The starting design is a 93-residue helical minibinder that lies against a mostly loop-covered face of chelonianin, from Caretta caretta.

Target sequence: QGDKRDICRLPPEQGPCKGRIPRYFYNPASRMCESFIYGGCKGNKNNFKTKAECVRACRPPERPGVCPKTSGPGICLHGCDSDSDCKEGQKCCFDGCGYICLTVAPSGSP

Starting binder: MSEKLLRLLRESRKIIKLILKDPDLRKLASPRERRNAEKLEKALKRAIKNPKDVAYGEFVMELTINFIEQFVKKNPEARKKLKKEIKRVIDAQ

A model of the two together, with the target as the first chain:
Amino acid sequence: QGDKRDICRLPPEQGPCKGRIPRYFYNPASRMCESFIYGGCKGNKNNFKTKAECVRACRPPERPGVCPKTSGPGICLHGCDSDSDCKEGQKCCFDGCGYICLTVAPSGSP
Amino acid sequence: MSEKLLRLLRESRKIIKLILKDPDLRKLASPRERRNAEKLEKALKRAIKNPKDVAYGEFVMELTINFIEQFVKKNPEARKKLKKEIKRVIDAQ
């Protein structure tokens, strides 16, 4: 699901000024704060000086953990629409052609 | 692939086939669930025929258990009708 907050769904905007200032924006497709080059003026509010500020402003409510890479050809199931459709310990993950509930590892060594 | 995983795949495939073919179970499945079950049945068949691909078998097994758990949670009649088959899957674990 894309994020429902309006600033966190805005595209990154460089603006018309000629600066080359590294900034962060939230990318709803990747669900991550990513860097972009800001020109120094105008643009929009999806624009943060640090990654931490971006995460605090745009962190969506989601379960901890990272979706694993899927093995083999995708089977294009439509098994879930959000993490809440999955049992505890699972996240709703894109497998290349569908959304499925997959068990996620807790953070930690490998 | 271990004999344990192969048994799990085979027993779970029997459950998916019953959901698709038994009129009392099939009518409980939404159109989305029927399409998902058809895709899972094909994936289970492929996993069983390719036992050297352990990662694919484990992947398909996890998806299949998730489907069965969600289906029987929504449909108490299905849980009752599939009681023996579900027990075989639990016992194979």

Structures and outcomes alike are computed, not measured, with each effect judged by comparing predicted interfaces.

Binder helix 3 follows the target loop from I75 to D81, using R32, N36 and K39 for polar contacts and L40 and A43 for packing. On helix 4, F59 and L63 cover a hydrophobic patch around target I100, while E62, N66 and E69 reach target T103, Q90 and K87, respectively. Below, residues belong to the binder unless marked as the target's.

## Variant 1

F to Y at position 59 comes with Q to R at position 70. F59 rests on target T70, I100 and L102, and Q70 grazes target D85 and C101. If tested, this pair should probably come out behind the reference, here the starting design. No reliable pose emerges, so any cost of burying a hydroxyl is conjecture. Neither substitution is kept.

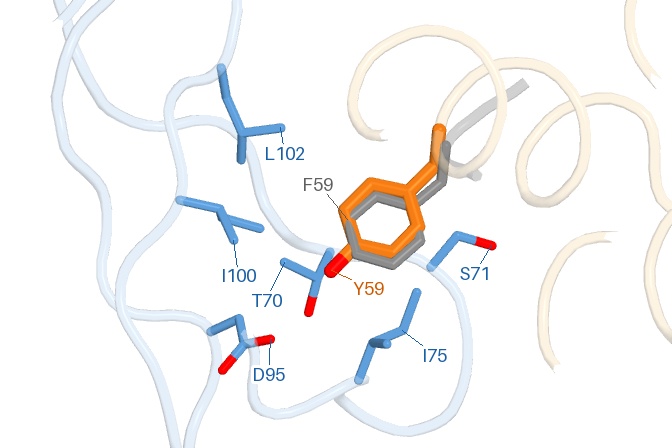
F59Y near target T70, I100 and L102, with the old side chain gray, the new one orange and target residues blue. In every panel, a dashed line is a polar contact in that particular model; the discussion ignores those that don't recur across predictions.

## Variant 2

A to E at position 55 joins Q to R at position 70. A55 only brushes target S71, as Q70 does target D85 and C101. The prediction on the target: a probable wash. The pose is too uncertain to interpret, and the reference stands.

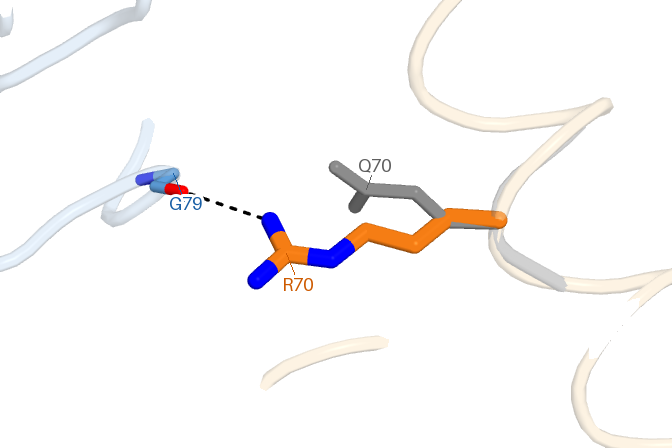
Q70R near target G79, with the old binder overlaid on the new pose.

## Variant 3

Helix 1 takes E to K at position 3 and K to E at position 14. Neither original residue has a steady target contact. Against the target, this form is predicted to perform better than the reference. The new residues also stay off the interface, and F59 loses contact with target L102, so the contacts do not explain the gain. Both substitutions carry forward.

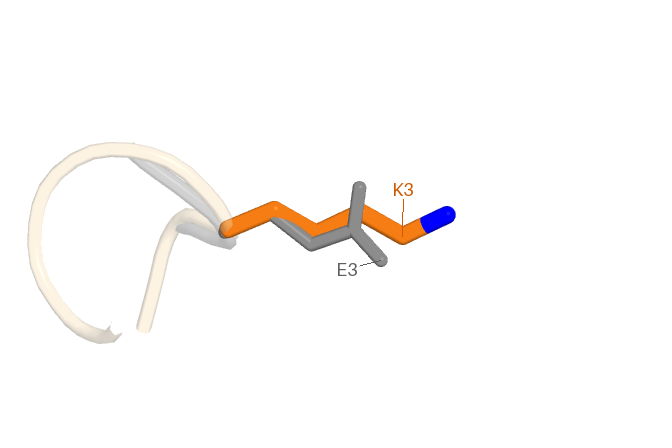
E3K in overlaid binders, with no target residue near enough to draw.

## Variant 4

K to Y at position 39 accompanies F to Q at position 59. K39 lies against target C76 and hydrogen-bonds to its backbone, while F59 now touches target P68, T70, I75 and D95. With these substitutions, the modelled complex seems more loosely bound. Its placement is uncertain, though glutamine plausibly replaces a packing ring poorly. The reference stays.

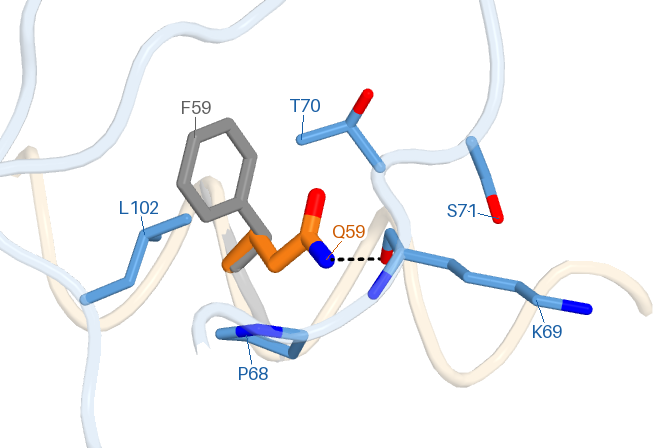
F59Q in overlaid binders, near target P68, T70 and L102.

## Variant 5

N to D at position 36 is paired with L to V at position 63. Both old residues touch target L77, and N36 hydrogen-bonds to the backbone of target H78. If tested, the pair should come out ahead of the reference. D36 keeps those contacts and adds packing against target H78. V63 sits on target I75 and I100, L40 moves from target L77 to I75, and F59 and E62 regain target L102. The shorter, branched valine may let the helices settle more closely, though its effect is not isolated. This becomes the reference.

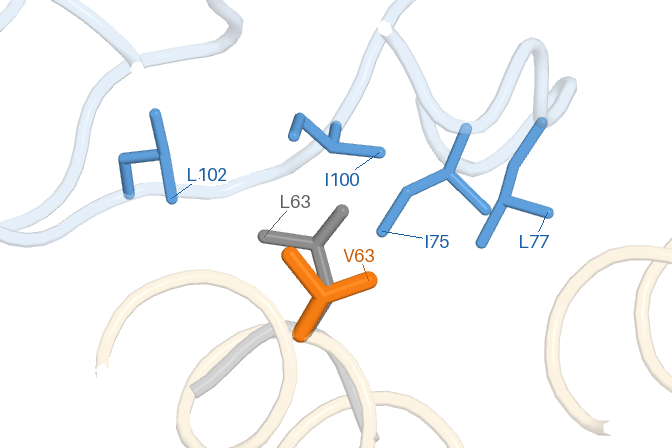
L63V in overlaid binders, among target I75, L77, I100 and L102.

## Variant 6

The substitutions are R to F at position 46 and N to V at position 66. R46 leans on target P73, and N66 hydrogen-bonds to target Q90 and the target C101 backbone. The forecast on the target: a large impairment. F46 still meets target P73, while V66 only packs against target I100. Valine's side chain cannot make the amide's hydrogen bonds, a likely part of the cost. Both are dropped.

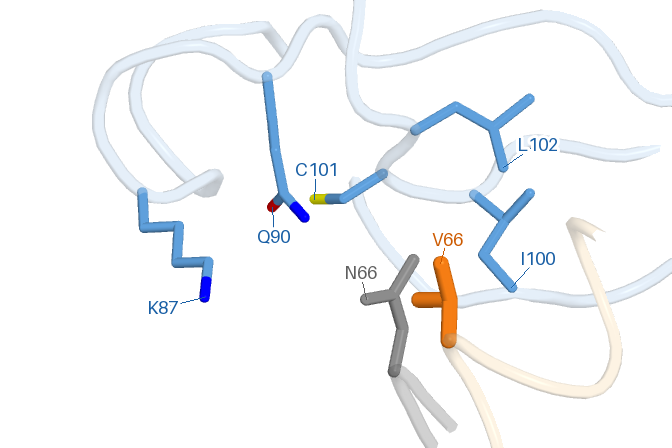
N66V beside target Q90, I100 and C101.

## Variant 7

K to L at position 39 comes with N to A at position 66. K39 bonds to the target C76 backbone and touches target C76 and L77; N66 links target Q90 and C101. Against the target, this form is expected to perform worse than the reference. Both new side chains make only glancing contacts, and the pose shifts, taking D36 from target L77 and H78 to target I75 and C76. The lost hydrogen bonds may have held the helices in register. Neither is kept.

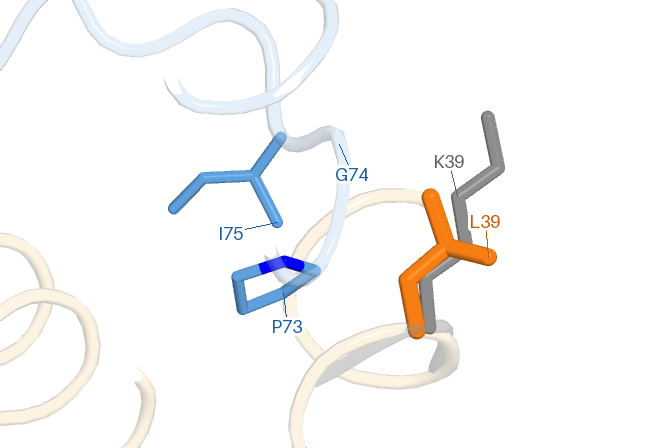
K39L in overlaid binders, near target P73, G74 and I75.

## Variant 8

R to T at position 32 joins N to V at position 66. R32 rests against target H78, and N66 bonds to target Q90 and C101. With this pair, the predicted complex seems more loosely bound. T32 has no lasting contact, V66 meets target L77, and the binder slides so that K39 bonds to the backbone of target G74 instead of C76. Again, removing anchors appears to let the pose drift. The reference holds.

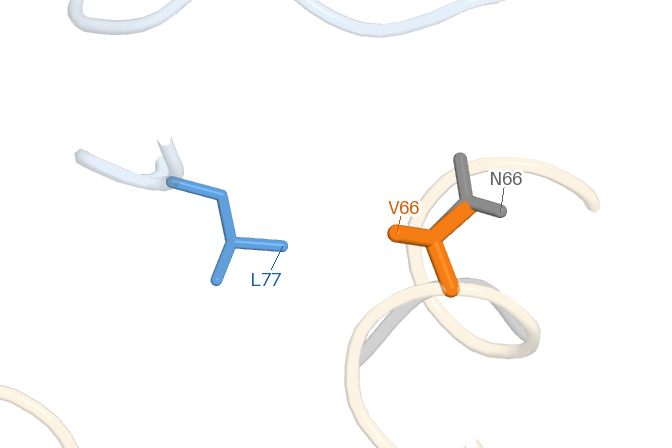
N66V in overlaid binders, beside target L77.

## Variant 9

Helix 4 takes E to L at position 62 and E to Y at position 69. E62 touches target L102 and hydrogen-bonds to the side chain and backbone of target T103; E69 forms a salt bridge with target K87. If tested, this variant should come out far behind the reference. No dependable pose is found, but losing the carboxylates plausibly strips the helix of polar anchors. It is set aside.

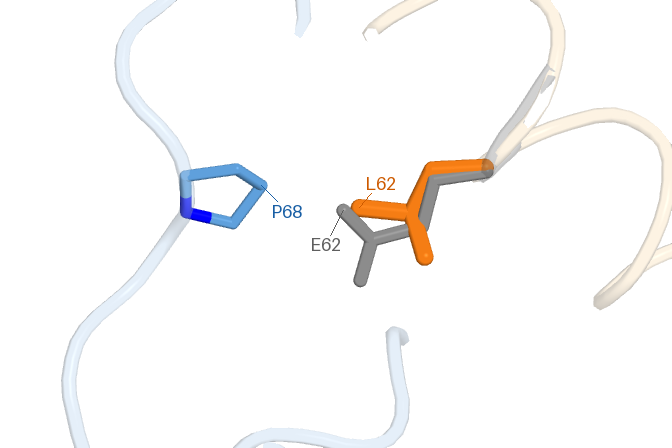
E62L in overlaid binders, near target P68.

## Variant 10

Y to F at position 56 accompanies E to Y at position 69. Y56 lies on target G72 and P73, its backbone bonding to target S71, and E69 pairs with target K87. The expected effect on the target: severe impairment. The pose is unresolved. Sharing Y69 with variant 9 casts suspicion on the lost charge, without clearing F56. Neither carries forward.

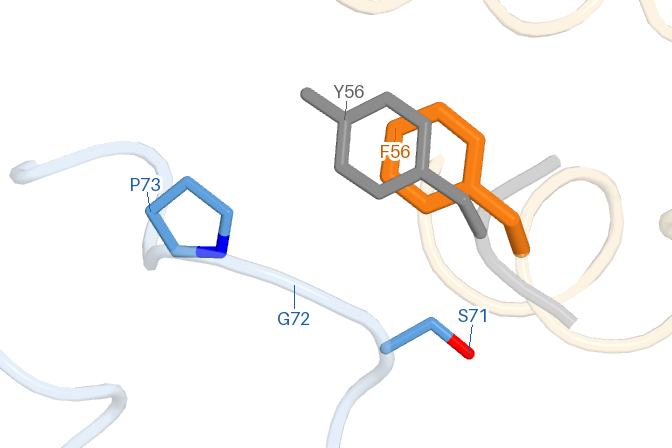
Y56F beside target S71, G72 and P73.

## Variant 11

D to N at position 36 comes with K to R at position 83. D36 touches target L77 and H78 and bonds to the latter's backbone; K83, on helix 5, has no steady contact. Against the target, this form is predicted to perform slightly better than the reference. N36 makes the same contacts, R83 stays off the interface, and R32 gains a salt bridge with target D81. Removing a nearby negative charge may free R32 for that pairing. This is the new reference.

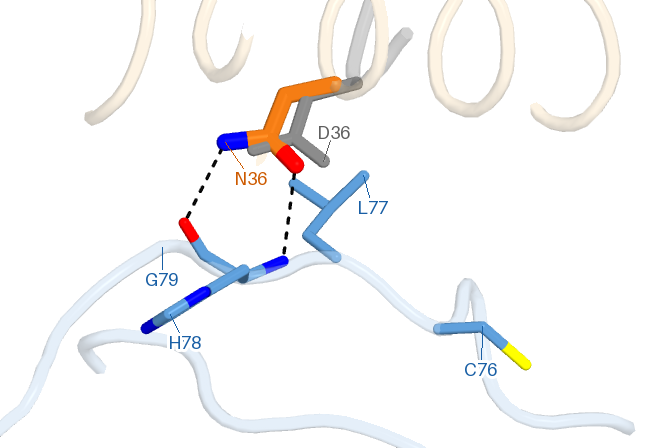
D36N beside target C76, L77, H78 and G79.

## Variant 12

The substitutions are F to T at position 59 and E to S at position 62. F59 covers target T70, I75, I100 and L102, while E62 engages target L102 and T103. With both, the computed complex seems more loosely bound. T59 merely skims target I100 and L102, S62 grazes target Q90, and R32 loses its salt bridge. The smaller side chains probably cannot fill the patch or reach target T103. The reference stands.

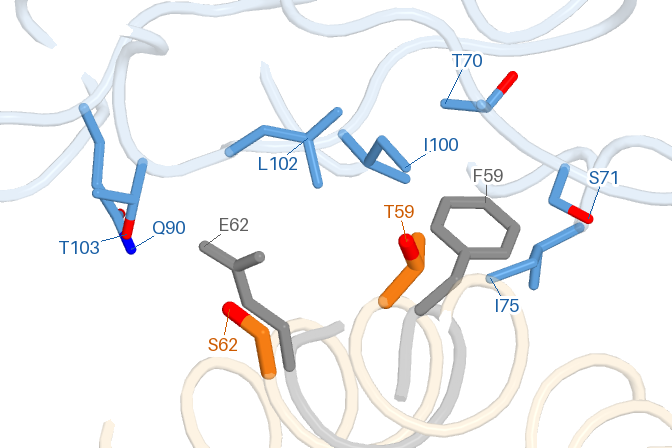
F59T and E62S near target T70, I75, Q90, I100, L102 and T103.

## Variant 13

R to K at position 32 is paired with K to R at position 39. R32 packs against and hydrogen-bonds to target H78 and pairs with target D81; K39 holds target C76 and L77. If tested, the swap should come out far behind the reference. K32 retains only the packing, and R39 keeps target C76 but loses L77. Charge is conserved, so side-chain shape and reach are the likely issue. The swap is discarded.

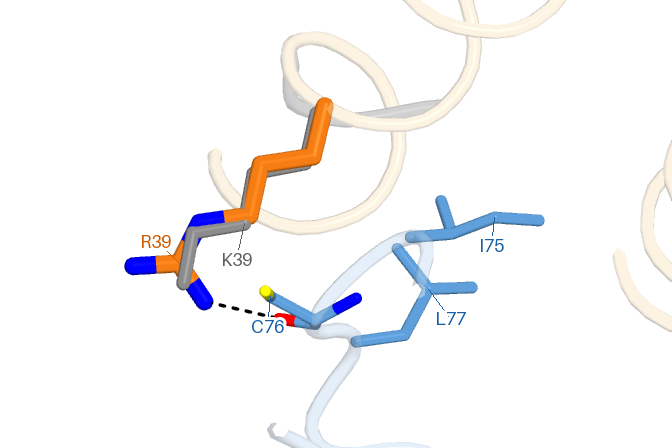
K39R beside target I75, C76 and L77.

## Variant 14

A to Y at position 55 joins E to Q at position 69. A55 scarcely reaches target S71, and E69 bridges to target K87. The prediction on the target: a large impairment. No trustworthy pose results. Glutamine has glutamate's size without its charge, again suggesting that the salt bridge matters, though the bulky Y55 could also interfere. Neither is kept.

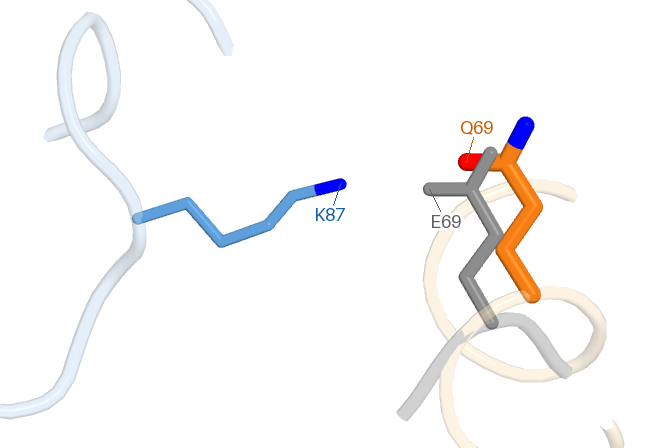
E69Q beside target K87.

## Variant 15

L to M at position 18 comes with K to H at position 39. L18 sits off the interface; K39 bonds to the target C76 backbone and lies along target C76 and L77. Against the target, this form is expected to perform worse than the reference. M18 makes no steady contact, and H39 keeps only the packing on target C76. Histidine may be too short and rigid to reproduce lysine's bond. The reference is unchanged.

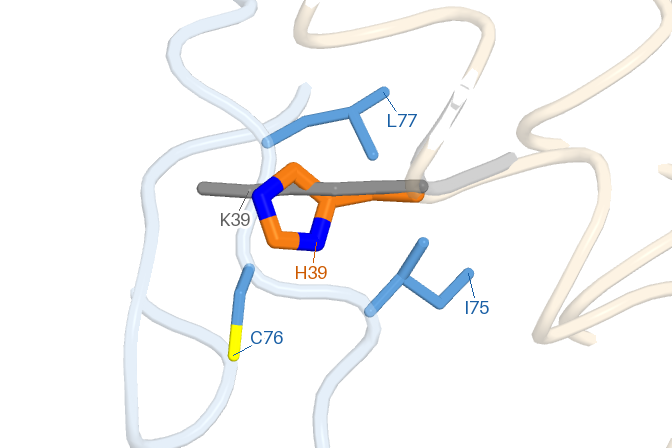
K39H beside target I75, C76 and L77.

## Variant 16

R to Y at position 32 accompanies E to D at position 69. R32 engages target H78 and D81, and E69 pairs with target K87. With these substitutions, the modelled complex seems much more loosely bound. Y32 hydrogen-bonds to target H78 but forms no salt bridge, D69 has no steady partner, and N66 loses its bonds to target Q90 and C101. Aspartate probably falls short of target K87 despite its charge. Both are dropped.

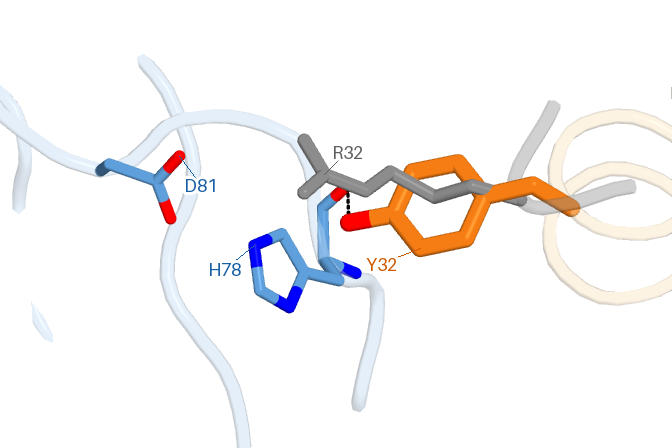
R32Y beside target H78 and D81.

## Variant 17

F to H at position 59 joins Q to Y at position 70. F59 spans target T70, I75, I100 and L102, while Q70 brushes target G79, D85 and C101. If tested, this pair should come out behind the reference. H59 keeps only target T70 and L102, and Y70 finds no lasting contact. A smaller, more polar ring likely suits the target's isoleucines less well. The reference stays.

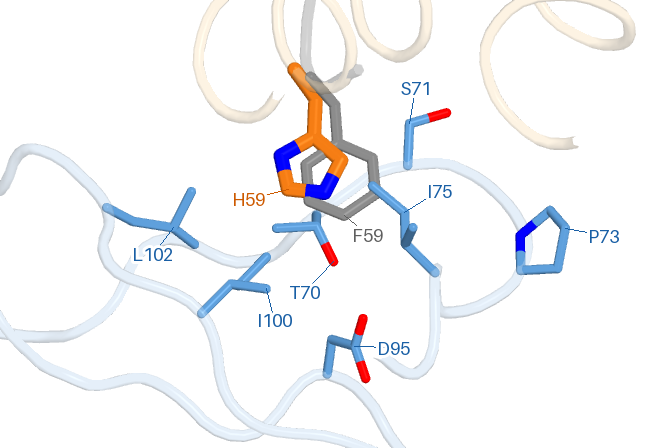
F59H among target T70, I75, I100 and L102.

## The resulting design

Variant 11 is the best overall, carrying K3, E14, V63 and R83, with position 36 back at N. It is predicted to be far better than the start, with moderate confidence in its interface.

Final binder: MSKKLLRLLRESREIIKLILKDPDLRKLASPRERRNAEKLEKALKRAIKNPKDVAYGEFVMEVTINFIEQFVKKNPEARKKLRKEIKRVIDAQ

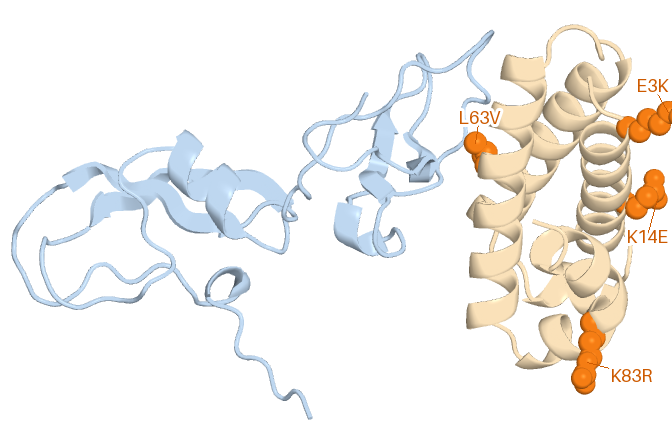
The final complex, with the target pale blue, the binder pale orange and side chains that differ from the start as orange spheres.

The predictions favor a hydrophobic centre flanked by polar anchors, although paired substitutions leave each position's role an inference. The centre suits a nonpolar ring, F59, and a compact V63 over target I75 and I100. Along the target loop, the favored residues are R32 for target H78 and D81, N36 (or D, nearly as well) for the target H78 backbone, and K39 for the target C76 backbone. On helix 4, they are E62 for target T103, the N66 amide for target Q90 and C101, and E69, with both the charge and the length to reach target K87.

The predictions argue against polar replacements at position 59, nonpolar ones at the anchors, and assuming that similar residues are interchangeable: variants that swap R and K at positions 32 and 39, or put D or Q at position 69, fare far worse.